# A minibinder at a loop-rich site on a Bifidobacterium YbaK-domain protein

A lone tryptophan, set in a helix beside an arginine, distinguishes a site built largely from loops. It belongs to the target, a YbaK/aminoacyl-tRNA synthetase-associated domain-containing protein from Bifidobacterium.

Target sequence: MSPECDHRPSDDVPYHGGDGDHGIRRAYTVTMDDRYERIVRFAAEHANRARIIEHKTAIVDLASAATVFDVTRAAATYVVETKEGVFAVIALASGHLRWRALGRALGLRQLHLASPDVVKDRTGYDVGTVGPLFLGIPAYMDRRLLPYDMIYCGTEDAHHTLAIDPQLIVEQNDVVGWFDGGEFTQRAQAM

Starting minibinder, 83 residues: MTREEFFEYLFNRYMSQLRREFSELYDRLKERLGDGFDEIAARIVAELASKAKVVGPGFDIFMAIFADKLQSILDDLEAEDEQ

In silico complex, binder last:
Amino acid sequence: MSPECDHRPSDDVPYHGGDGDHGIRRAYTVTMDDRYERIVRFAAEHANRARIIEHKTAIVDLASAATVFDVTRAAATYVVETKEGVFAVIALASGHLRWRALGRALGLRQLHLASPDVVKDRTGYDVGTVGPLFLGIPAYMDRRLLPYDMIYCGTEDAHHTLAIDPQLIVEQNDVVGWFDGGEFTQRAQAM
Amino acid sequence: MTREEFFEYLFNRYMSQLRREFSELYDRLKERLGDGFDEIAARIVAELASKAKVVGPGFDIFMAIFADKLQSILDDLEAEDEQ
């Protein structure tokens, strides 16, 4: 079977068991192709604290995102590898984090951004699409996210953005530590 | 969009952004690697392009990975100088 067969990612789980199966089997056939559907269901279940924004522009950078929402409230979810394990880092998307300094402050040795294969294996997300839900790994969270009533996050789909209460992200993750991302953002070259 | 067009888009974008926003890293790598810098950078972009799905407001995660991998290369080169 070609990996590029004609099925739509949002229509069916690629499941080849018999249709007459009882409901138990449905629970374990959820695949990574269904993650967007899980995000959509989660937002619907928390409609006063989360929603999906649909947009015609594919979001691929800050400039394209700025046509759709307030990018000062955009959050990125990074996956990092360290001697102490693999973690998510959920932070405001503004600026570039000084990863080595962040690792030292958190007590995480040799912290570096995870390779695409590690991201996929540990979270199920493709790199570049990692959102703050259904991570399956512990997370460090940027305190700068907390003052906002809603922040903007990825959904695995370039035409849909998750708007979500940052407190709901805290509730839905194993947050093992906190940092102030402004302390670790790279400075512009000295003038 | 073809794979080659996507690669060229990413490569040009990331090298330009590296020069603007990571200028010291860029200059040090160019100094240390000369003509080899573009080749090493292209290999990193090719790996990322093979895995890329650029979606949502997760912004430039690939740029962050690109810069982090290049910083690791520079760190290794500078550690050898201390021997």

All structures and effects of mutation described here are computed, not measured. Each design is compared with the reference, the best design up to that point, beginning with the starting minibinder.

## Ile65Val

With Ile65Val in place, the binder is predicted to fall far short of the reference. Ile65, in binder helix 4, rests against target Leu113, whereas the valine variant has no reliable placement on the target. Valine is only a methylene shorter, which suggests that this hydrophobic contact depends on reach. Isoleucine stays.

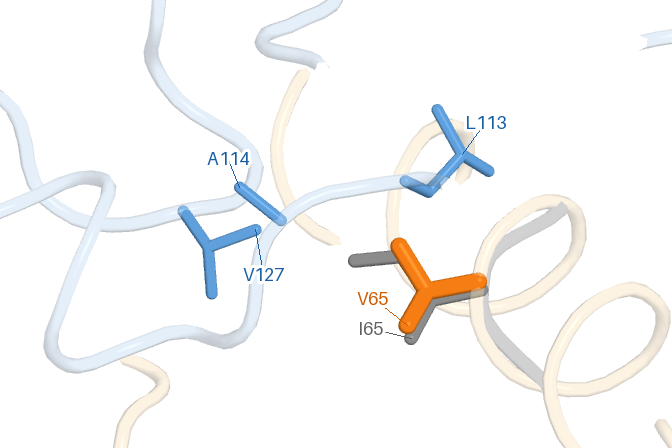
Ile65Val, laid onto the reference pose near target Leu113, Ala114 and Val127, with the old side chain gray, the new one orange and target residues blue. Here and below, any dashes link polar atoms that lie close in one sampled model; a bond that most other predictions lack is treated as absent in the text.

## Phe22Asp/Glu24Ile

The binder is changed by Phe22Asp/Glu24Ile, and severe impairment of predicted binding follows. Loop residue Phe22 lies against target His96 and Gln186, while Glu24 in helix 2 has no steady partner. The variant finds no well-defined position and is dropped. Trading an aromatic face for a small carboxylate is a plausible cause, although the mutations are not tested separately.

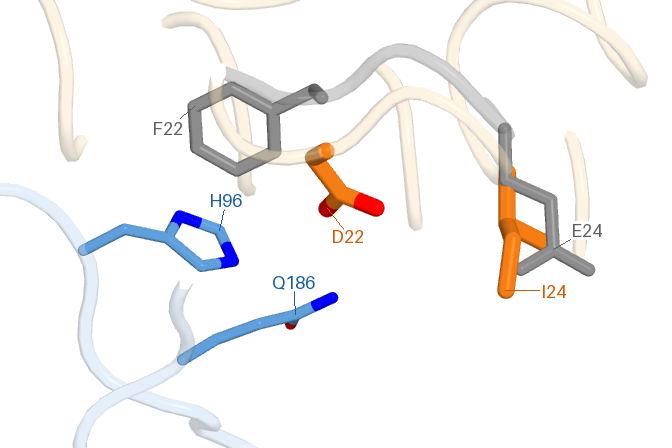
Phe22Asp/Glu24Ile with target His96 and Gln186.

## Glu21Leu

Where Glu21Leu is made, the modelled affinity falls sharply. Glu21 in binder helix 1 hydrogen-bonds to target His96. A leucine side chain cannot do so, which may be why the bound arrangement becomes uncertain in this background. Glutamate is retained.

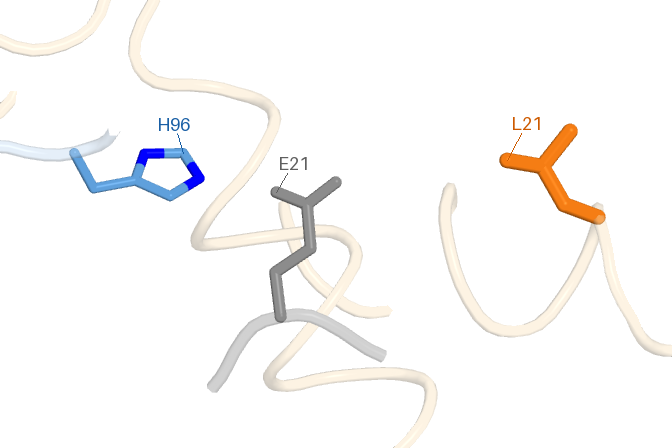
Glu21Leu, laid onto the reference pose beside target His96.

## Phe59His/Ala67Leu

Judged against the reference, the Phe59His/Ala67Leu variant's predicted hold is far firmer. In binder helix 4, Phe59 leans on target Asp61 and Leu62; His59 instead meets Val60 and Asp61 and forms a backbone hydrogen bond with Val60. Binder Gly56 and Gly58 also bond to that backbone, and binder Asp60 settles against target Asp61. Leu67 grazes target His96, where alanine had no steady contact, and the bond from binder Glu21 to His96 is lost.

The backbone pairing plausibly explains the gain, but neither mutation can be credited alone. This design becomes the reference.

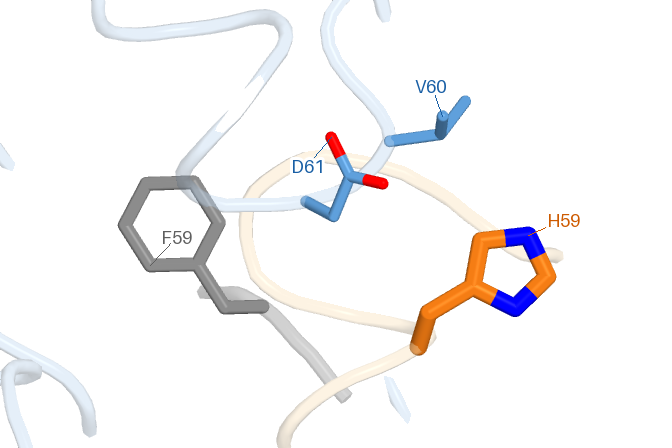
Phe59His with target Val60 and Asp61, the old binder laid onto the new pose.

## Ala52Thr/Lys53Thr

Carrying Ala52Thr/Lys53Thr, the binder is expected to underperform the reference by a wide margin. In the binder loop before helix 4, Ala52 touches target Val127, while Lys53 lies on Thr129 and hydrogen-bonds to the Glu156 backbone. Thr52 only brushes Val127 and Thr129, and Thr53 has no lasting contact. The binder shifts, and its Val55 leaves target Glu156, Asp157 and Ala158. Adjacent β-branched residues may distort the loop; neither is kept.

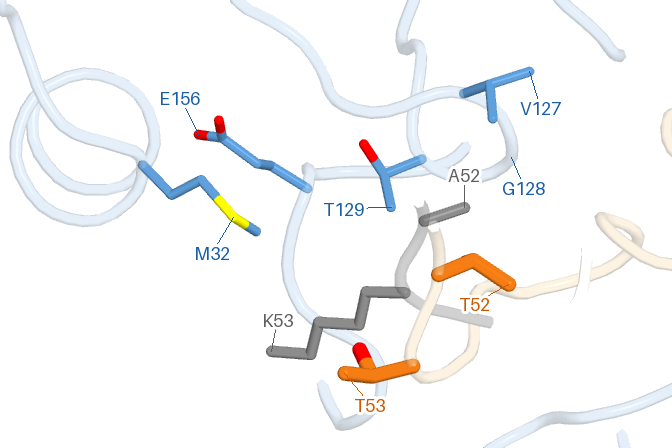
Ala52Thr/Lys53Thr with target Val127, Gly128, Thr129 and Glu156.

## Ile61Lys

The mutation Ile61Lys brings a large impairment of computed binding. Ile61 in binder helix 4 fits against target Tyr78 and Gly128 in the starting complex, and with lysine no dependable complex emerges. The likely difficulty is the cost of stripping water from a charged group in a spot suited to hydrocarbon. The reference stands.

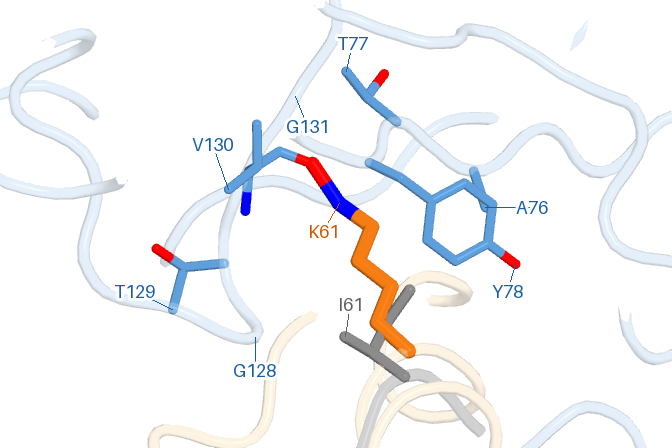
Ile61Lys with target Ala76, Tyr78, Gly128 and neighbouring residues.

## Pro57Phe

With Pro57Phe, the binder's predicted affinity climbs. In the reference, loop residue Pro57 only skims target Val60, Asp61, Ala76 and Gly154. Phenylalanine reaches target Leu62, Phe69, Ala74, Ala75, Ala93 and Cys153, apparently filling a hydrophobic pocket that proline leaves open. Elsewhere, binder Glu21 gains contact with target Ala188 and a backbone hydrogen bond with Gln189. The mutation is carried forward.

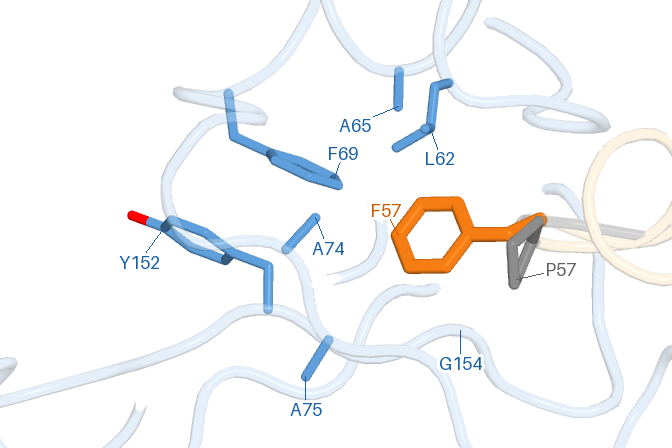
Pro57Phe among target residues including Leu62, Phe69, Ala74 and Ala75.

## Ser23Tyr/Val54Leu

Compared with the reference, the Ser23Tyr/Val54Leu variant has a much looser modelled grip. Ser23 in binder helix 2 makes glancing contact with target Gln189, and loop residue Val54 sits on target Val60. With both enlarged, the binder cannot be placed with confidence. Crowding at either position is possible, but the contacts do not settle the cause. Both mutations are discarded.

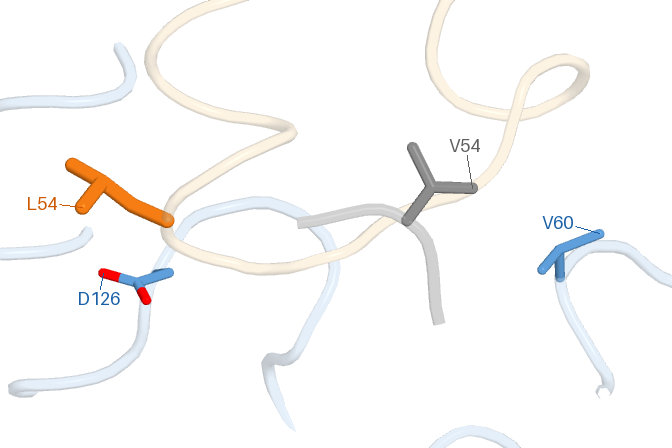
Val54Leu, laid onto the reference pose near target Val60 and Asp126.

## Asp68Ile

With Asp68Ile in place, the binder is predicted to trail far behind the reference. Asp68 in helix 4 nestles against target Trp99, His112 and Leu113, forms a salt bridge with Arg100 and hydrogen-bonds to the Leu113 backbone. Isoleucine can supply neither polar interaction, which probably explains why the variant lacks a settled position. Aspartate stays.

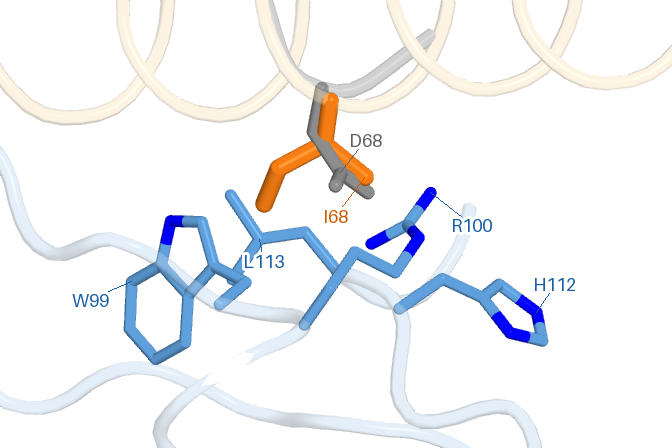
Asp68Ile, laid onto the reference pose with target Trp99, Arg100, His112 and Leu113.

## Val55Pro

The binder loop is changed by Val55Pro, with essentially no net effect on predicted binding. Proline keeps valine's contacts with target Thr129, Glu156 and Ala158, though not Asp157. Binder Lys53 loses its hydrogen bond to Glu156, and binder Val54 parts from target Val60. Either compact nonpolar residue seems to serve here, and the reference keeps valine.

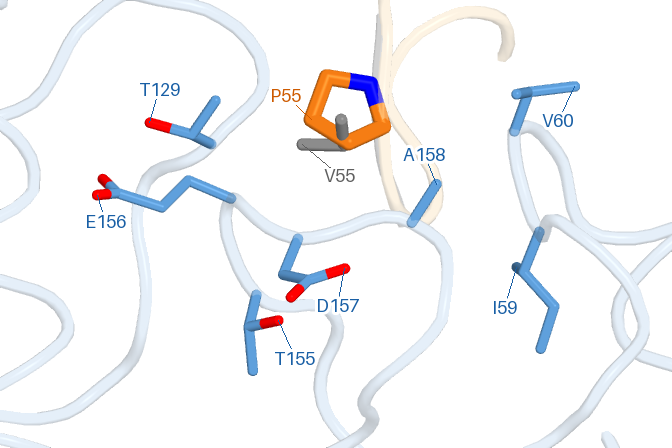
Val55Pro with target Val60, Thr129, Glu156, Asp157 and Ala158.

## Ile65Arg/Asp75His

Where Ile65Arg/Asp75His is introduced, computed affinity drops steeply. In binder helix 4, Ile65 contacts target Leu113 and Asp75 forms a salt bridge with target Arg100. The variant, which has no trustworthy bound arrangement, puts a charge at the hydrophobic contact and takes the acid from the ion pair. Either change could account for the loss, and neither is kept.

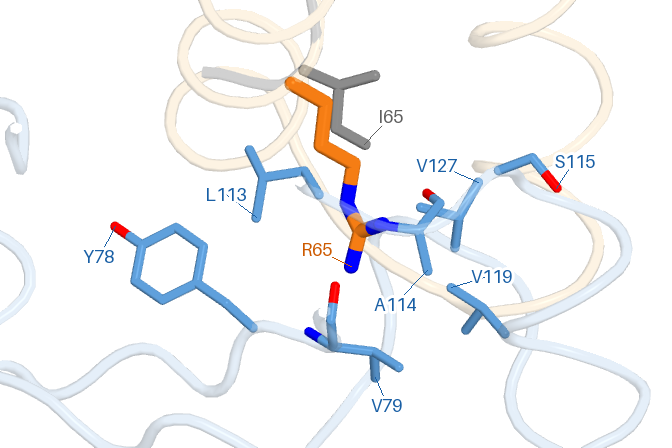
Ile65Arg, laid onto the reference pose near target Tyr78, Leu113 and Val127.

## Phe62Leu

Judged against the reference, the Phe62Leu variant's predicted hold is firmer. Phe62 in binder helix 4 covers target Val127 and Gly128, whereas leucine keeps only Val127. Binder Ile61 gains contact with target Ala76, while binder Glu21 and Phe57 lose target Ala188 and Ala93, respectively. The smaller side chain may let the helix seat better, though the contacts alone do not establish this. The design becomes the reference.

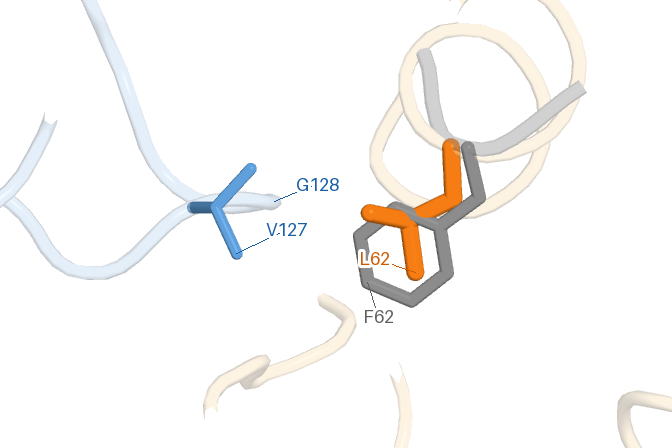
Phe62Leu with target Val127 and Gly128.

## Gln17Glu

Bearing Gln17Glu, the binder roughly matches the reference in modelled binding. Neither side chain at this helix 1 position engages the target steadily, so the added charge presumably faces solvent. Binder Leu67 comes to rest on target His96 without evident benefit. Glutamine is retained.

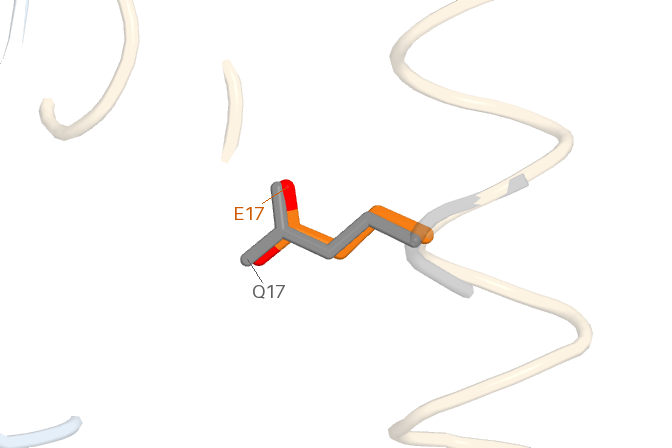
Gln17Glu, with no target residue near enough to be drawn.

## Ala52Val

The binder is changed by Ala52Val, and predicted binding suffers. Both side chains touch target Val127, but with valine the neighbouring Lys53 loses the backbone hydrogen bond it makes to Val127 in the reference. In binder helix 3, Glu47 leaves target Pro116 and Asp117, and Leu48 meets Pro116. As suspected for threonine, a β-branched residue here may hold the loop out of register. Alanine stays.

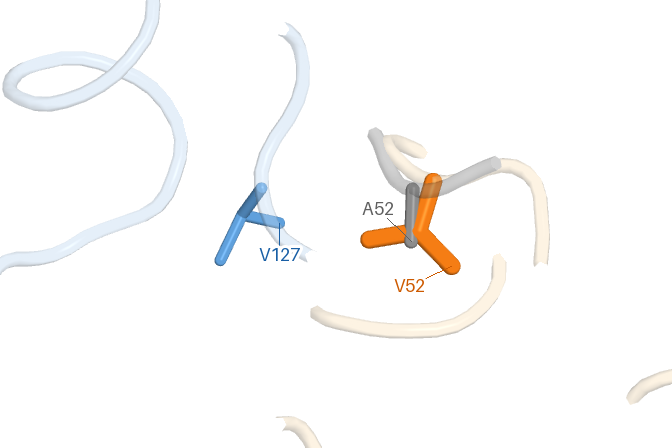
Ala52Val beside target Val127.

## Lys53Trp

Where Lys53Trp is made, the expected affinity plunges. Binder Lys53 pairs its backbone with target Val127 and lies along Thr129; tryptophan keeps no stable contact, and the binder moves on the target. Together with the design containing Thr53, this suggests that the loop needs a slender, flexible side chain here. The reference is unchanged.

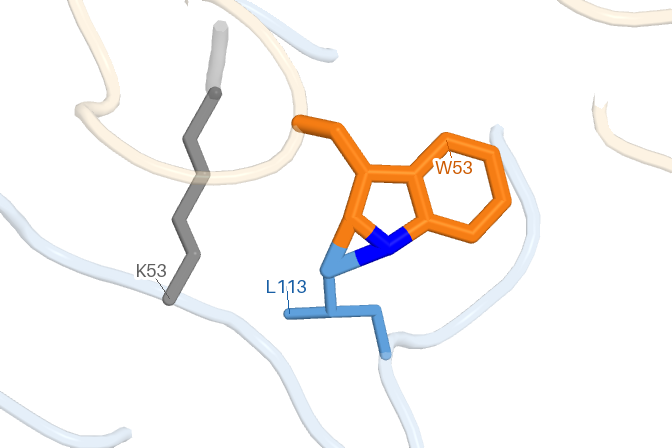
Lys53Trp with target Leu113, the old binder laid onto the new pose.

## Glu24Ile/Glu47Met

Beside the reference, the Glu24Ile/Glu47Met variant's computed hold is neither appreciably firmer nor looser. Binder position 24, previously unengaged, gains packing and a backbone hydrogen bond with target Met191. Met47 preserves the contact with target Pro116 while removing a negative charge near Asp117. These seemingly useful changes yield no net gain and are not adopted. The tolerance of Ile24 here points tentatively to Phe22Asp as the cause of the earlier loss.

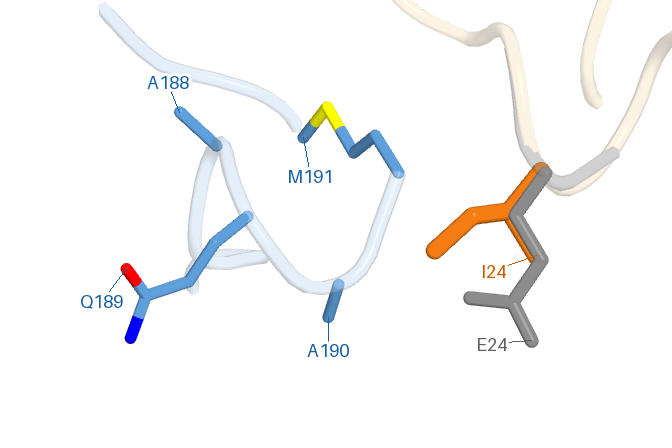
Glu24Ile with target Ala188, Gln189, Ala190 and Met191.

## His59Met

With His59Met in place, the binder is predicted to perform about as well as the reference. Methionine reproduces histidine's contacts with target Val60 and Asp61, including the backbone hydrogen bond to Val60. Recognition at this end of helix 4 thus appears to rely on the main chain and not to require an imidazole ring. Histidine remains.

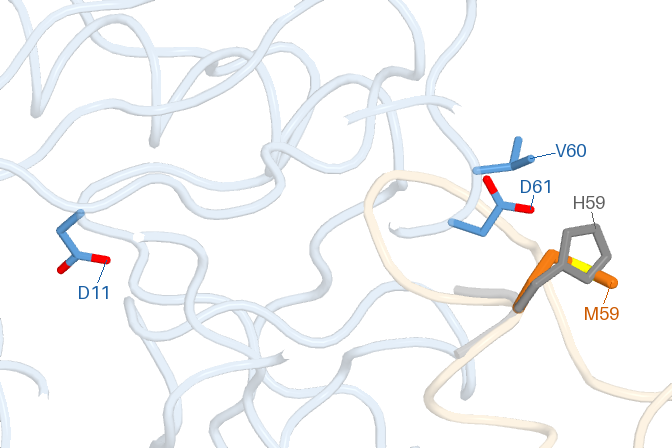
His59Met with target Asp11, Val60 and Asp61.

## Arg3Trp/Phe57Met

The pair Arg3Trp/Phe57Met leaves modelled binding about where it was. Position 3 in binder helix 1 has no steady target partner in either form. Phe57 contacts target Leu62, Phe69, Ala74, Ala75 and Tyr152; methionine keeps Leu62 and otherwise meets Asp61, Ala76 and Ala93. Binder Val55 adds a backbone hydrogen bond with target Gly128. The pocket seems to accept a flexible hydrophobic chain as well as a ring, and the reference stands.

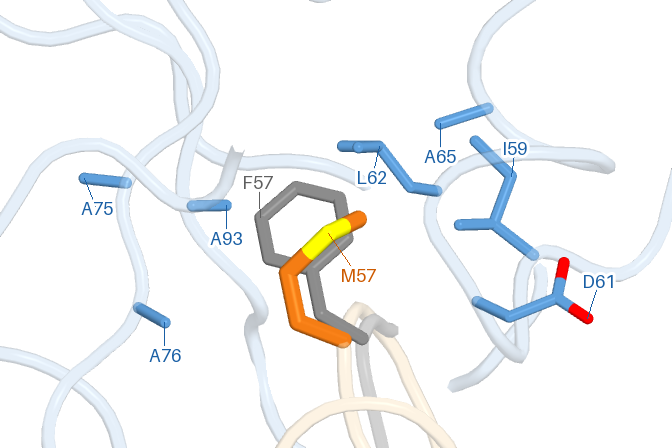
Phe57Met among target residues including Asp61, Leu62, Ala76 and Ala93.

## The resulting design

The best design overall carries Pro57Phe/Phe59His/Phe62Leu/Ala67Leu. Its interface is modelled with confidence, and its predicted binding is far better than that of the starting minibinder.

Final sequence: MTREEFFEYLFNRYMSQLRREFSELYDRLKERLGDGFDEIAARIVAELASKAKVVGFGHDILMAIFLDKLQSILDDLEAEDEQ

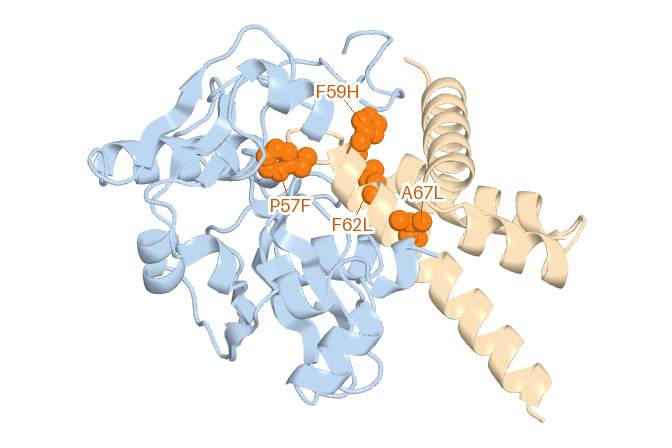
The final complex, with the target pale blue, the binder pale orange and side chains that differ from the start as orange spheres.

## What this target wants from a binder

The predictions favor a binder whose central loop and adjoining helix pair with the target's backbone: residues 56, 58 and 59 with target Val60, and residue 53 with target Val127. That loop does well with a small alanine at 52, a flexible lysine at 53, valine at 54 and valine or proline at 55. Position 57 calls for a large hydrophobic residue, phenylalanine or methionine, in the pocket beside target Leu62.

Along binder helix 4, the predictions favor histidine or methionine at 59, isoleucine at 61 and 65, and leucine over phenylalanine at 62. Aspartates at 68 and 75 suit the target's Leu113 backbone and Arg100, respectively. Elsewhere, binder Phe22 against target His96 and the adjacent Glu21 appear worth keeping, whereas positions 3, 17, 24 and 47 show some latitude.

The changes to avoid, on these predictions, are branching or bulk at binder positions 52 and 53, charge at 61 or 65, a shorter side chain at 65, and loss of the carboxylate at 68.